Reading mutations in a nanobody against DNA polymerase III subunit chi

The target, DNA polymerase III subunit chi from Aquabacterium sp.: MNVIFHFNVPDKLGYALRLARKVHAGGHRAMIVGADADLDKLNRWLWEQDPNDFVPHVRVPRSGAVAPRLLPTPLWLGEAPAEAGCGLLLNLGDDMPTPLDRVARVNELVSTDPEDRSRARARWRRYEELGWSIQRHEVPS

The starting binder, a nanobody (VHH): EVQLVESGGGLVQAGESLRLSCAASGSVSGILIMGWYRQPPGKQREGVAAINVEDRIAYAESVKGRFAISKANAKNTVYLQMNSLRPEDTAVYYCKVYRGHHYYWGQGTQVTVSS

The site on the target includes helical residues His24, Trp47, Arg69 and Leu70, and loop residues Phe54, Pro56 and Pro72 to Pro74. The binder meets it with all three CDR loops and part of its framework. Numbering runs sequentially along each chain and follows no antibody scheme.

All structures and effects here come from computation, not from experiment. Each mutant is built on and compared with the reference, the best design so far, which is initially the starting binder.

1. Could p.Ala50Pro with p.Tyr98Trp weaken the interaction with the target? Prediction: Yes, the pair likely weakens it. Position 50 in CDR2 still rests on target Trp47 and Phe54, and position 98 in CDR3 on target His24, Pro56 and Pro74. Binder Ala58 loses touch with Phe54, but such similar contacts explain little, and neither mutation can be singled out.

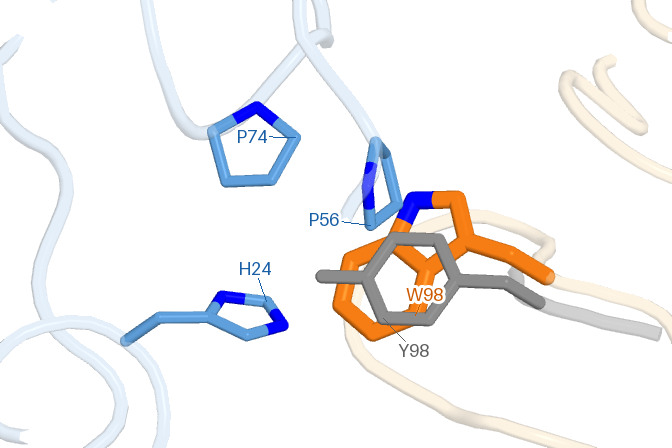
The p.Tyr98Trp site with target His24, Pro56 and Pro74, showing the old side chain in gray, the new in orange and the target's residues in blue. In every panel, a dashed line is a polar contact in that particular model; some don't hold up in repeat predictions, and the text doesn't count them.

2. If p.Arg56Glu went into the binder, would the complex be more or less stable? Prediction: Less stable. Arg56 in CDR2 hydrogen-bonds to target Asn43 and His57 and lies against Trp47, whereas the shorter, oppositely charged glutamate only grazes Leu70. The binder shifts, and its Glu54 gains a salt bridge to target Arg69, which in this background apparently does not cover the loss.

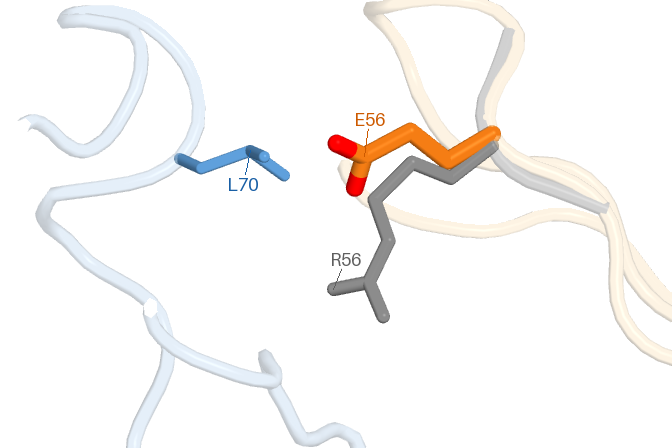
The p.Arg56Glu site with target Leu70.

3. Will the target be bound less tightly after p.Glu54Trp? Prediction: Yes, much less tightly. Glu54 in CDR2 lies against target Leu70, and with tryptophan there the binder finds no reliable placement. A bulky ring may suit this spot less well than a flexible acid near target Arg69.

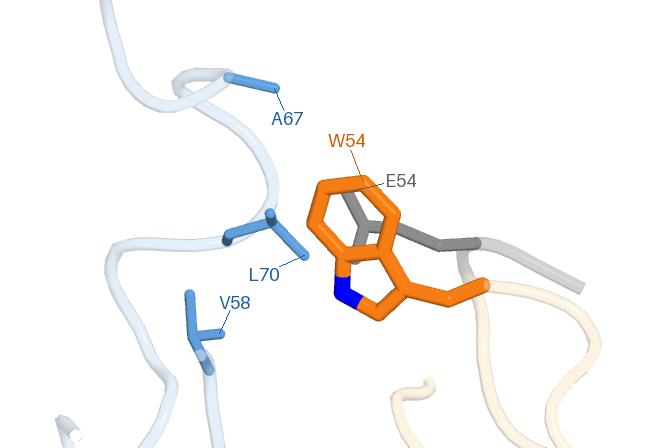
The p.Glu54Trp site with target Val58, Ala67 and Leu70.

4. Good or bad for binding: p.Ala58Gly? Prediction: Very good. Ala58 in CDR2 sits against target Trp47 and Phe54, which glycine only brushes. Elsewhere, binder Tyr37 gains contact with target Asp53, Tyr98 hydrogen-bonds to the backbone of target Pro72, and His101 settles against that proline. Removing a methyl group plausibly lets the whole binding face seat better. This mutant becomes the reference.

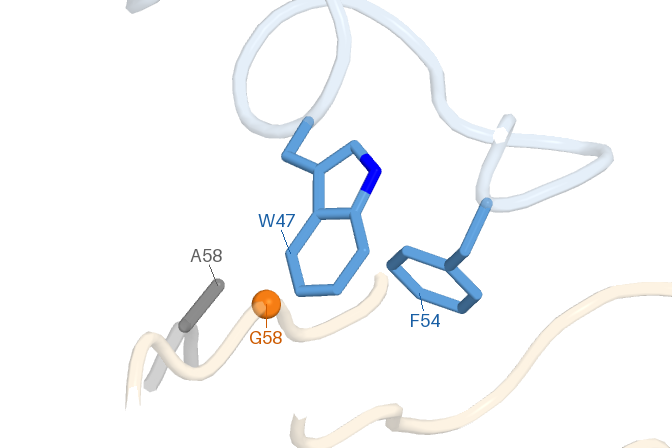
The p.Ala58Gly site with target Trp47 and Phe54.

5. Could p.Ile57Val weaken the interaction? Prediction: Yes, it likely does. Either side chain at this CDR2 position hardly reaches target Trp47. Yet two hydrogen bonds from CDR3 disappear, Tyr98 to the target's Pro72 backbone and His101 to target Arg29. The effect seems indirect, and the local contacts do not account for it.

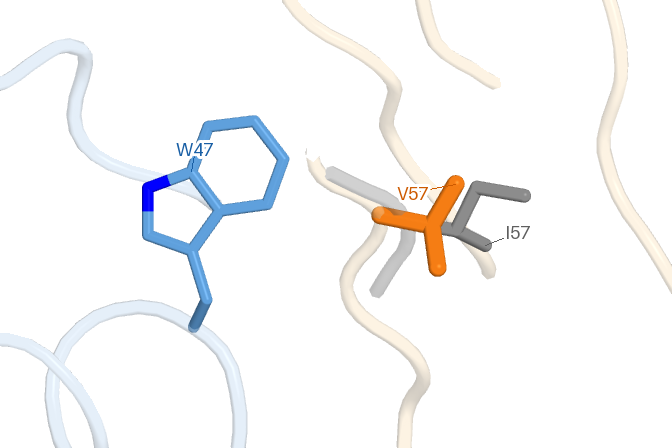
The p.Ile57Val site with target Trp47.

6. With p.Asn52Lys and p.Tyr59Trp in CDR2, would the complex be more or less stable? Prediction: Far less stable. Lys52 leans on target Trp47, which asparagine only skimmed, while Trp59 gives up tyrosine's faint contact with target Phe54. The binder moves, separating its Leu32 from target Leu70 and its Ile33 from Trp47. Added bulk may force this rearrangement despite some new contacts, though either mutation could be responsible.

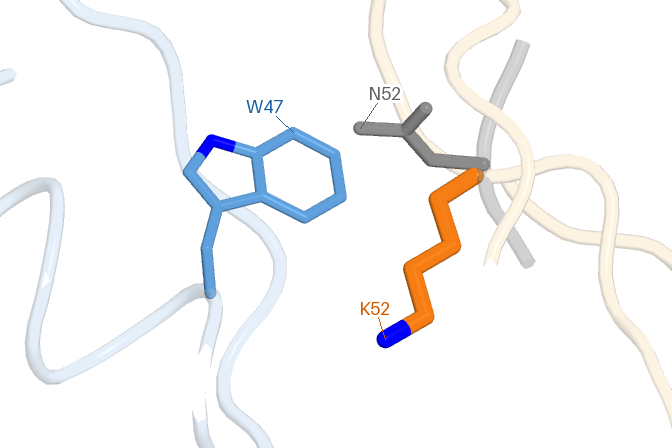
The p.Asn52Lys site with target Trp47.

7. Will the target be held less tightly after p.His101Trp and p.Tyr103His in CDR3? Prediction: Yes, less tightly. His101 hydrogen-bonds to target Arg29 and touches Pro72, whereas tryptophan simply lies against Arg29 and Pro74. Tyr103 hydrogen-bonds to target His24 and packs against it and Pro56, but the shorter histidine keeps no lasting contact. Losing these polar links is a plausible cost, with each mutation's share unknown.

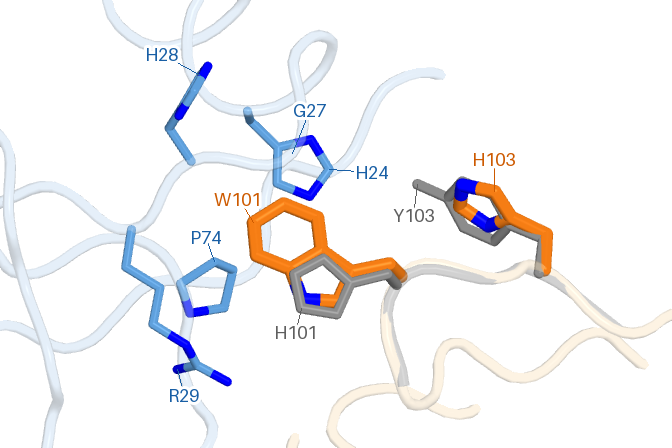
The p.His101Trp and p.Tyr103His sites with target His24, Gly27, His28, Arg29 and Pro74.

8. Good or bad for binding: p.Asn52Ile? Prediction: Very bad. Asn52 makes only glancing contact with target Trp47, yet isoleucine leaves the complex without a dependable arrangement. Together with mutant 6, this suggests that a small polar residue fits here better than a larger one, perhaps because it supports the shape of CDR2.

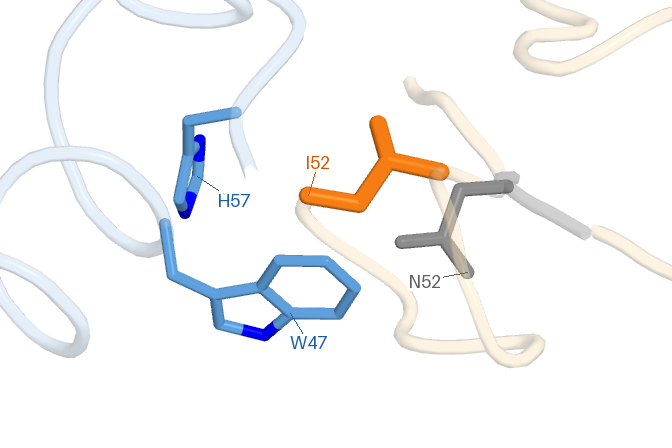
The p.Asn52Ile site with target Trp47 and His57.

9. Could p.Gly58Ile with p.Tyr98Trp weaken the interaction? Prediction: Yes, probably by a lot. Ile58 presses on target Trp47 and Glu48, and the binder changes position. Trp98 meets target Phe54 and Pro56, losing tyrosine's contacts with Pro72 and Pro74, and binder Tyr37 lets go of target Asp53. Crowding at 58 would agree with mutant 4, but tryptophan at 98 also appears in the weaker mutant 1, so both remain suspects.

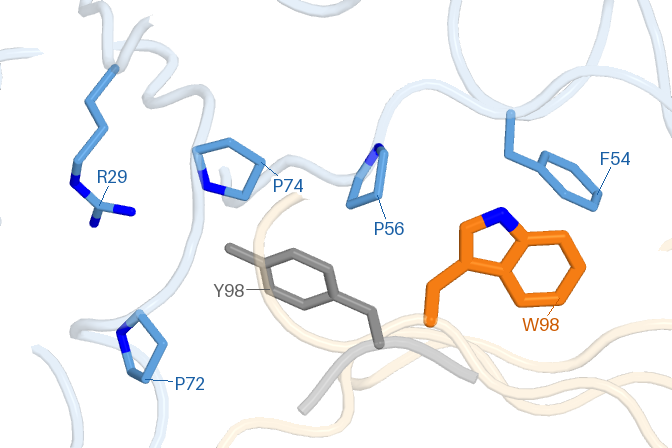
The p.Tyr98Trp site with target Arg29, Phe54, Pro56, Pro72 and Pro74.

10. If p.Leu32Gln and p.Ala50Ile went in together, would the complex be more or less stable? Prediction: Much less stable. In the reference, Leu32 in CDR1 covers target Leu70 and Pro72, and Ala50 fits against target Trp47 and Phe54. The mutant has no convincing bound position. A polar amide on a nonpolar patch, a branched side chain in a tight space, or both could explain this.

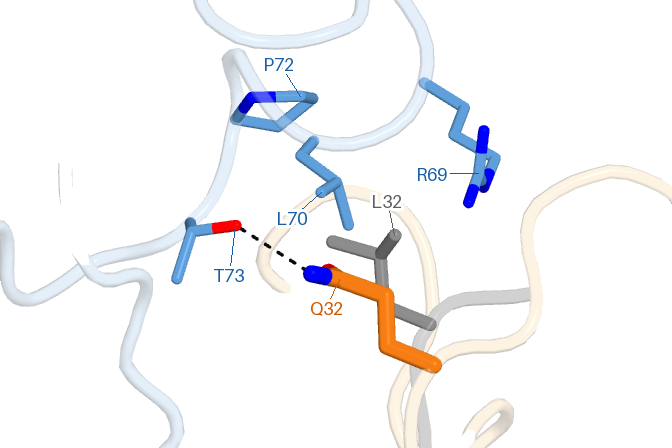
The p.Leu32Gln site with target Arg69, Leu70, Pro72 and Thr73.

11. Will binding be looser after p.Ile57Leu and p.Tyr59Gly? Prediction: Yes, looser. Leu57 stays at the fringe of target Trp47, while Gly59 trades tyrosine's light touch on target Phe54 for a backbone hydrogen bond with Trp47. Binder Tyr37 gains contact with Phe54, but Tyr98 loses its bond to the target's Pro72 backbone. These mixed changes offer no clear cause.

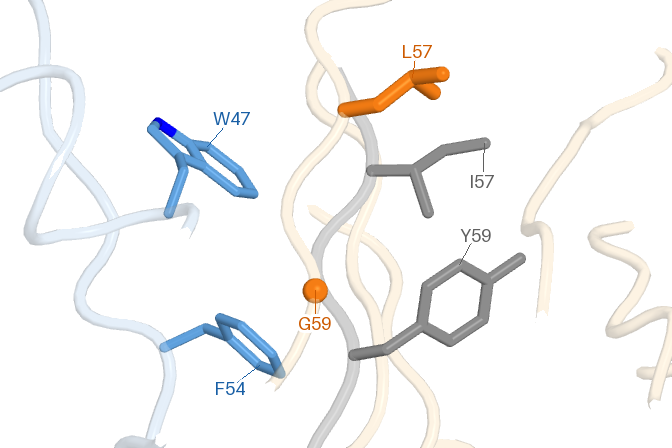
The p.Tyr59Gly and p.Ile57Leu sites with target Trp47 and Phe54.

12. Good or bad for binding: p.Tyr98Arg? Prediction: Very bad. Tyr98 lies among target Pro56, Pro72 and Pro74 and hydrogen-bonds to the Pro72 backbone. With arginine, no trustworthy complex emerges. Flat aromatic rings stack well on prolines, and a flexible positive side chain is probably a poor substitute, particularly near target Arg29.

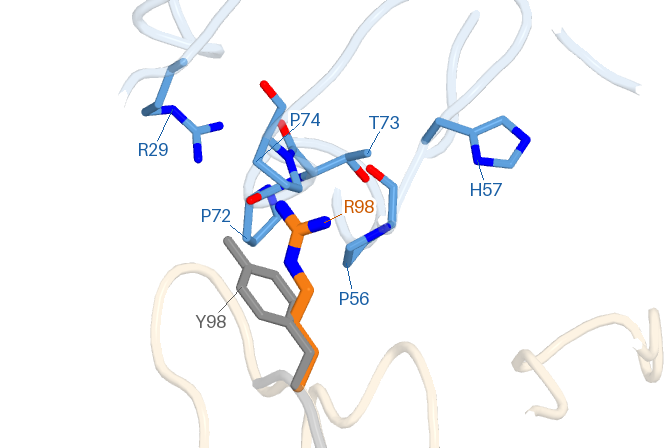
The p.Tyr98Arg site with target Arg29, Pro56, His57, Pro72, Thr73 and Pro74.

13. Could p.Arg56Leu with p.Tyr103Trp weaken the interaction? Prediction: Yes, likely a great deal. The pair replaces two hydrogen-bonding side chains, Arg56 at target Asn43 and His57, and Tyr103 at target His24. Leucine cannot form such bonds, and tryptophan has a different shape and no hydroxyl. The mutant's placement is too uncertain to show which change matters.

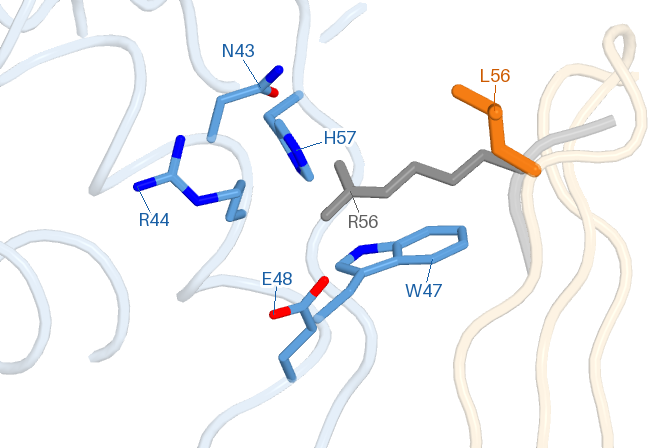
The p.Arg56Leu site with target Asn43, Arg44, Trp47, Glu48 and His57.

14. With p.Ile33Leu and p.Arg56Glu, would the complex be more or less stable? Prediction: Far more stable. Leu33 in CDR1 keeps isoleucine's contacts with target Trp47 and Pro56 and adds Phe54. Glu56 stays against Trp47 but gives up arginine's hydrogen bonds. Binder Tyr37 also gains Phe54, and Val53 gains target Leu70 and a backbone hydrogen bond to Arg69, while Tyr98 and His101 lose their bonds to target Pro72 and Arg29.

Better nonpolar packing may outweigh those losses. Although p.Arg56Glu alone is unfavorable in mutant 2, that design still has Ala58, so the gain cannot be assigned to leucine alone. This mutant becomes the reference, with both mutations carried forward.

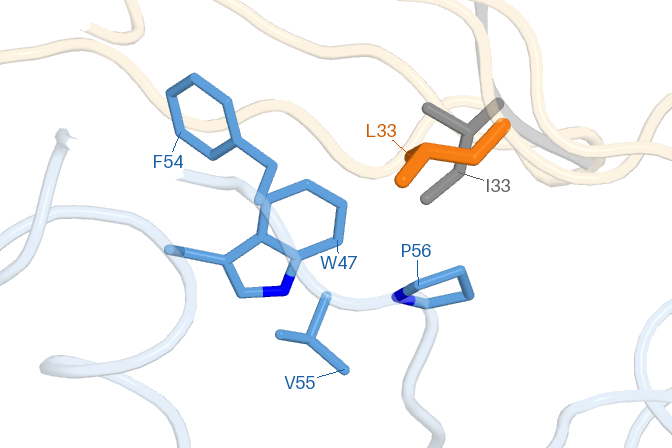
The p.Ile33Leu site with target Trp47, Phe54, Val55 and Pro56.

15. Will the target be bound less tightly after p.Leu32Phe? Prediction: Yes, far less tightly. Leu32 now nestles against target Leu70 and Thr73, whereas phenylalanine loses both and just skims Arg69. Being hydrophobic is apparently not enough, as the rigid ring seems not to fit where leucine does.

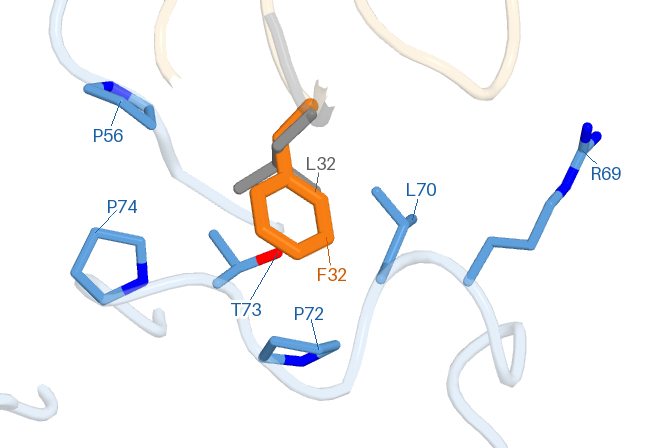
The p.Leu32Phe site with target Pro56, Arg69, Leu70, Pro72, Thr73 and Pro74.

16. Good or bad for binding: p.Tyr103Ile? Prediction: Bad. Tyr103 both packs against and hydrogen-bonds to target His24, while isoleucine makes no persistent contact. Binder His101 picks up target Gly27, His28 and Pro74, but Tyr98 loses Pro74. As mutants 7 and 13 also suggest, tyrosine's reach and hydroxyl seem well matched to His24.

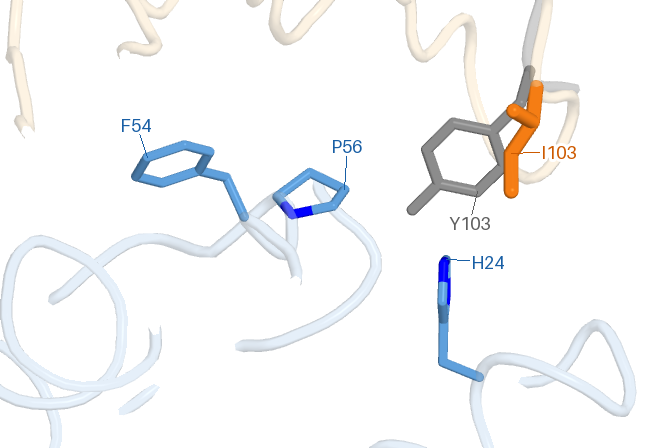
The p.Tyr103Ile site with target His24, Phe54 and Pro56.

The best design overall is mutant 14, which carries p.Ile33Leu, p.Arg56Glu and p.Ala58Gly. It has a confidently modelled interface and is predicted to bind far better than the starting binder.

Its sequence: EVQLVESGGGLVQAGESLRLSCAASGSVSGILLMGWYRQPPGKQREGVAAINVEDEIGYAESVKGRFAISKANAKNTVYLQMNSLRPEDTAVYYCKVYRGHHYYWGQGTQVTVSS

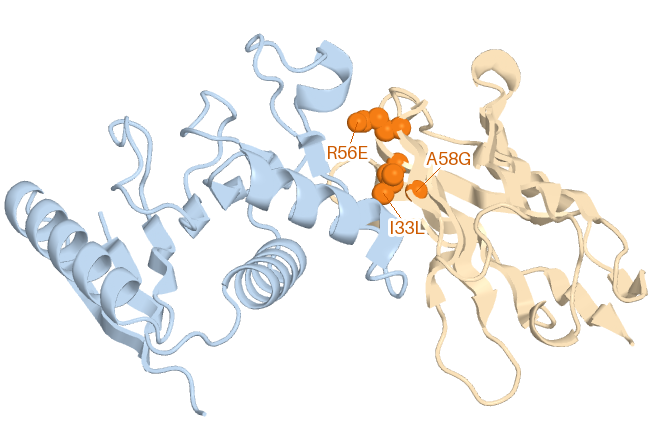
The final complex, with the target in pale blue, the binder in pale orange and the side chains that differ from the start as orange spheres.

What does this target want from a binder? The predictions favor close, uncrowded packing around its Trp47, Phe54 and Pro56, with leucine at binder position 33, alanine at 50, asparagine at 52 and glycine at 58. Glutamate at 56 is favored only in the company of Leu33 and Gly58. Near target Arg69 and Leu70, they favor Leu32, Val53 and a salt-bridging Glu54 on the binder. In CDR3 they favor tyrosines, at 98 for the target's prolines and at 103 for its His24.

Polar contacts complete the modelled interface, with binder Tyr37 and Lys96 meeting target Asp53 and binder Lys64 meeting target Glu48, though these positions are not mutated here. The predictions argue against large aromatics at binder positions 32 and 54, extra bulk at 52 and 58, and replacing either of those CDR3 tyrosines. They also counsel care at 52 and 57, where a residue that hardly meets the target can still matter to the complex.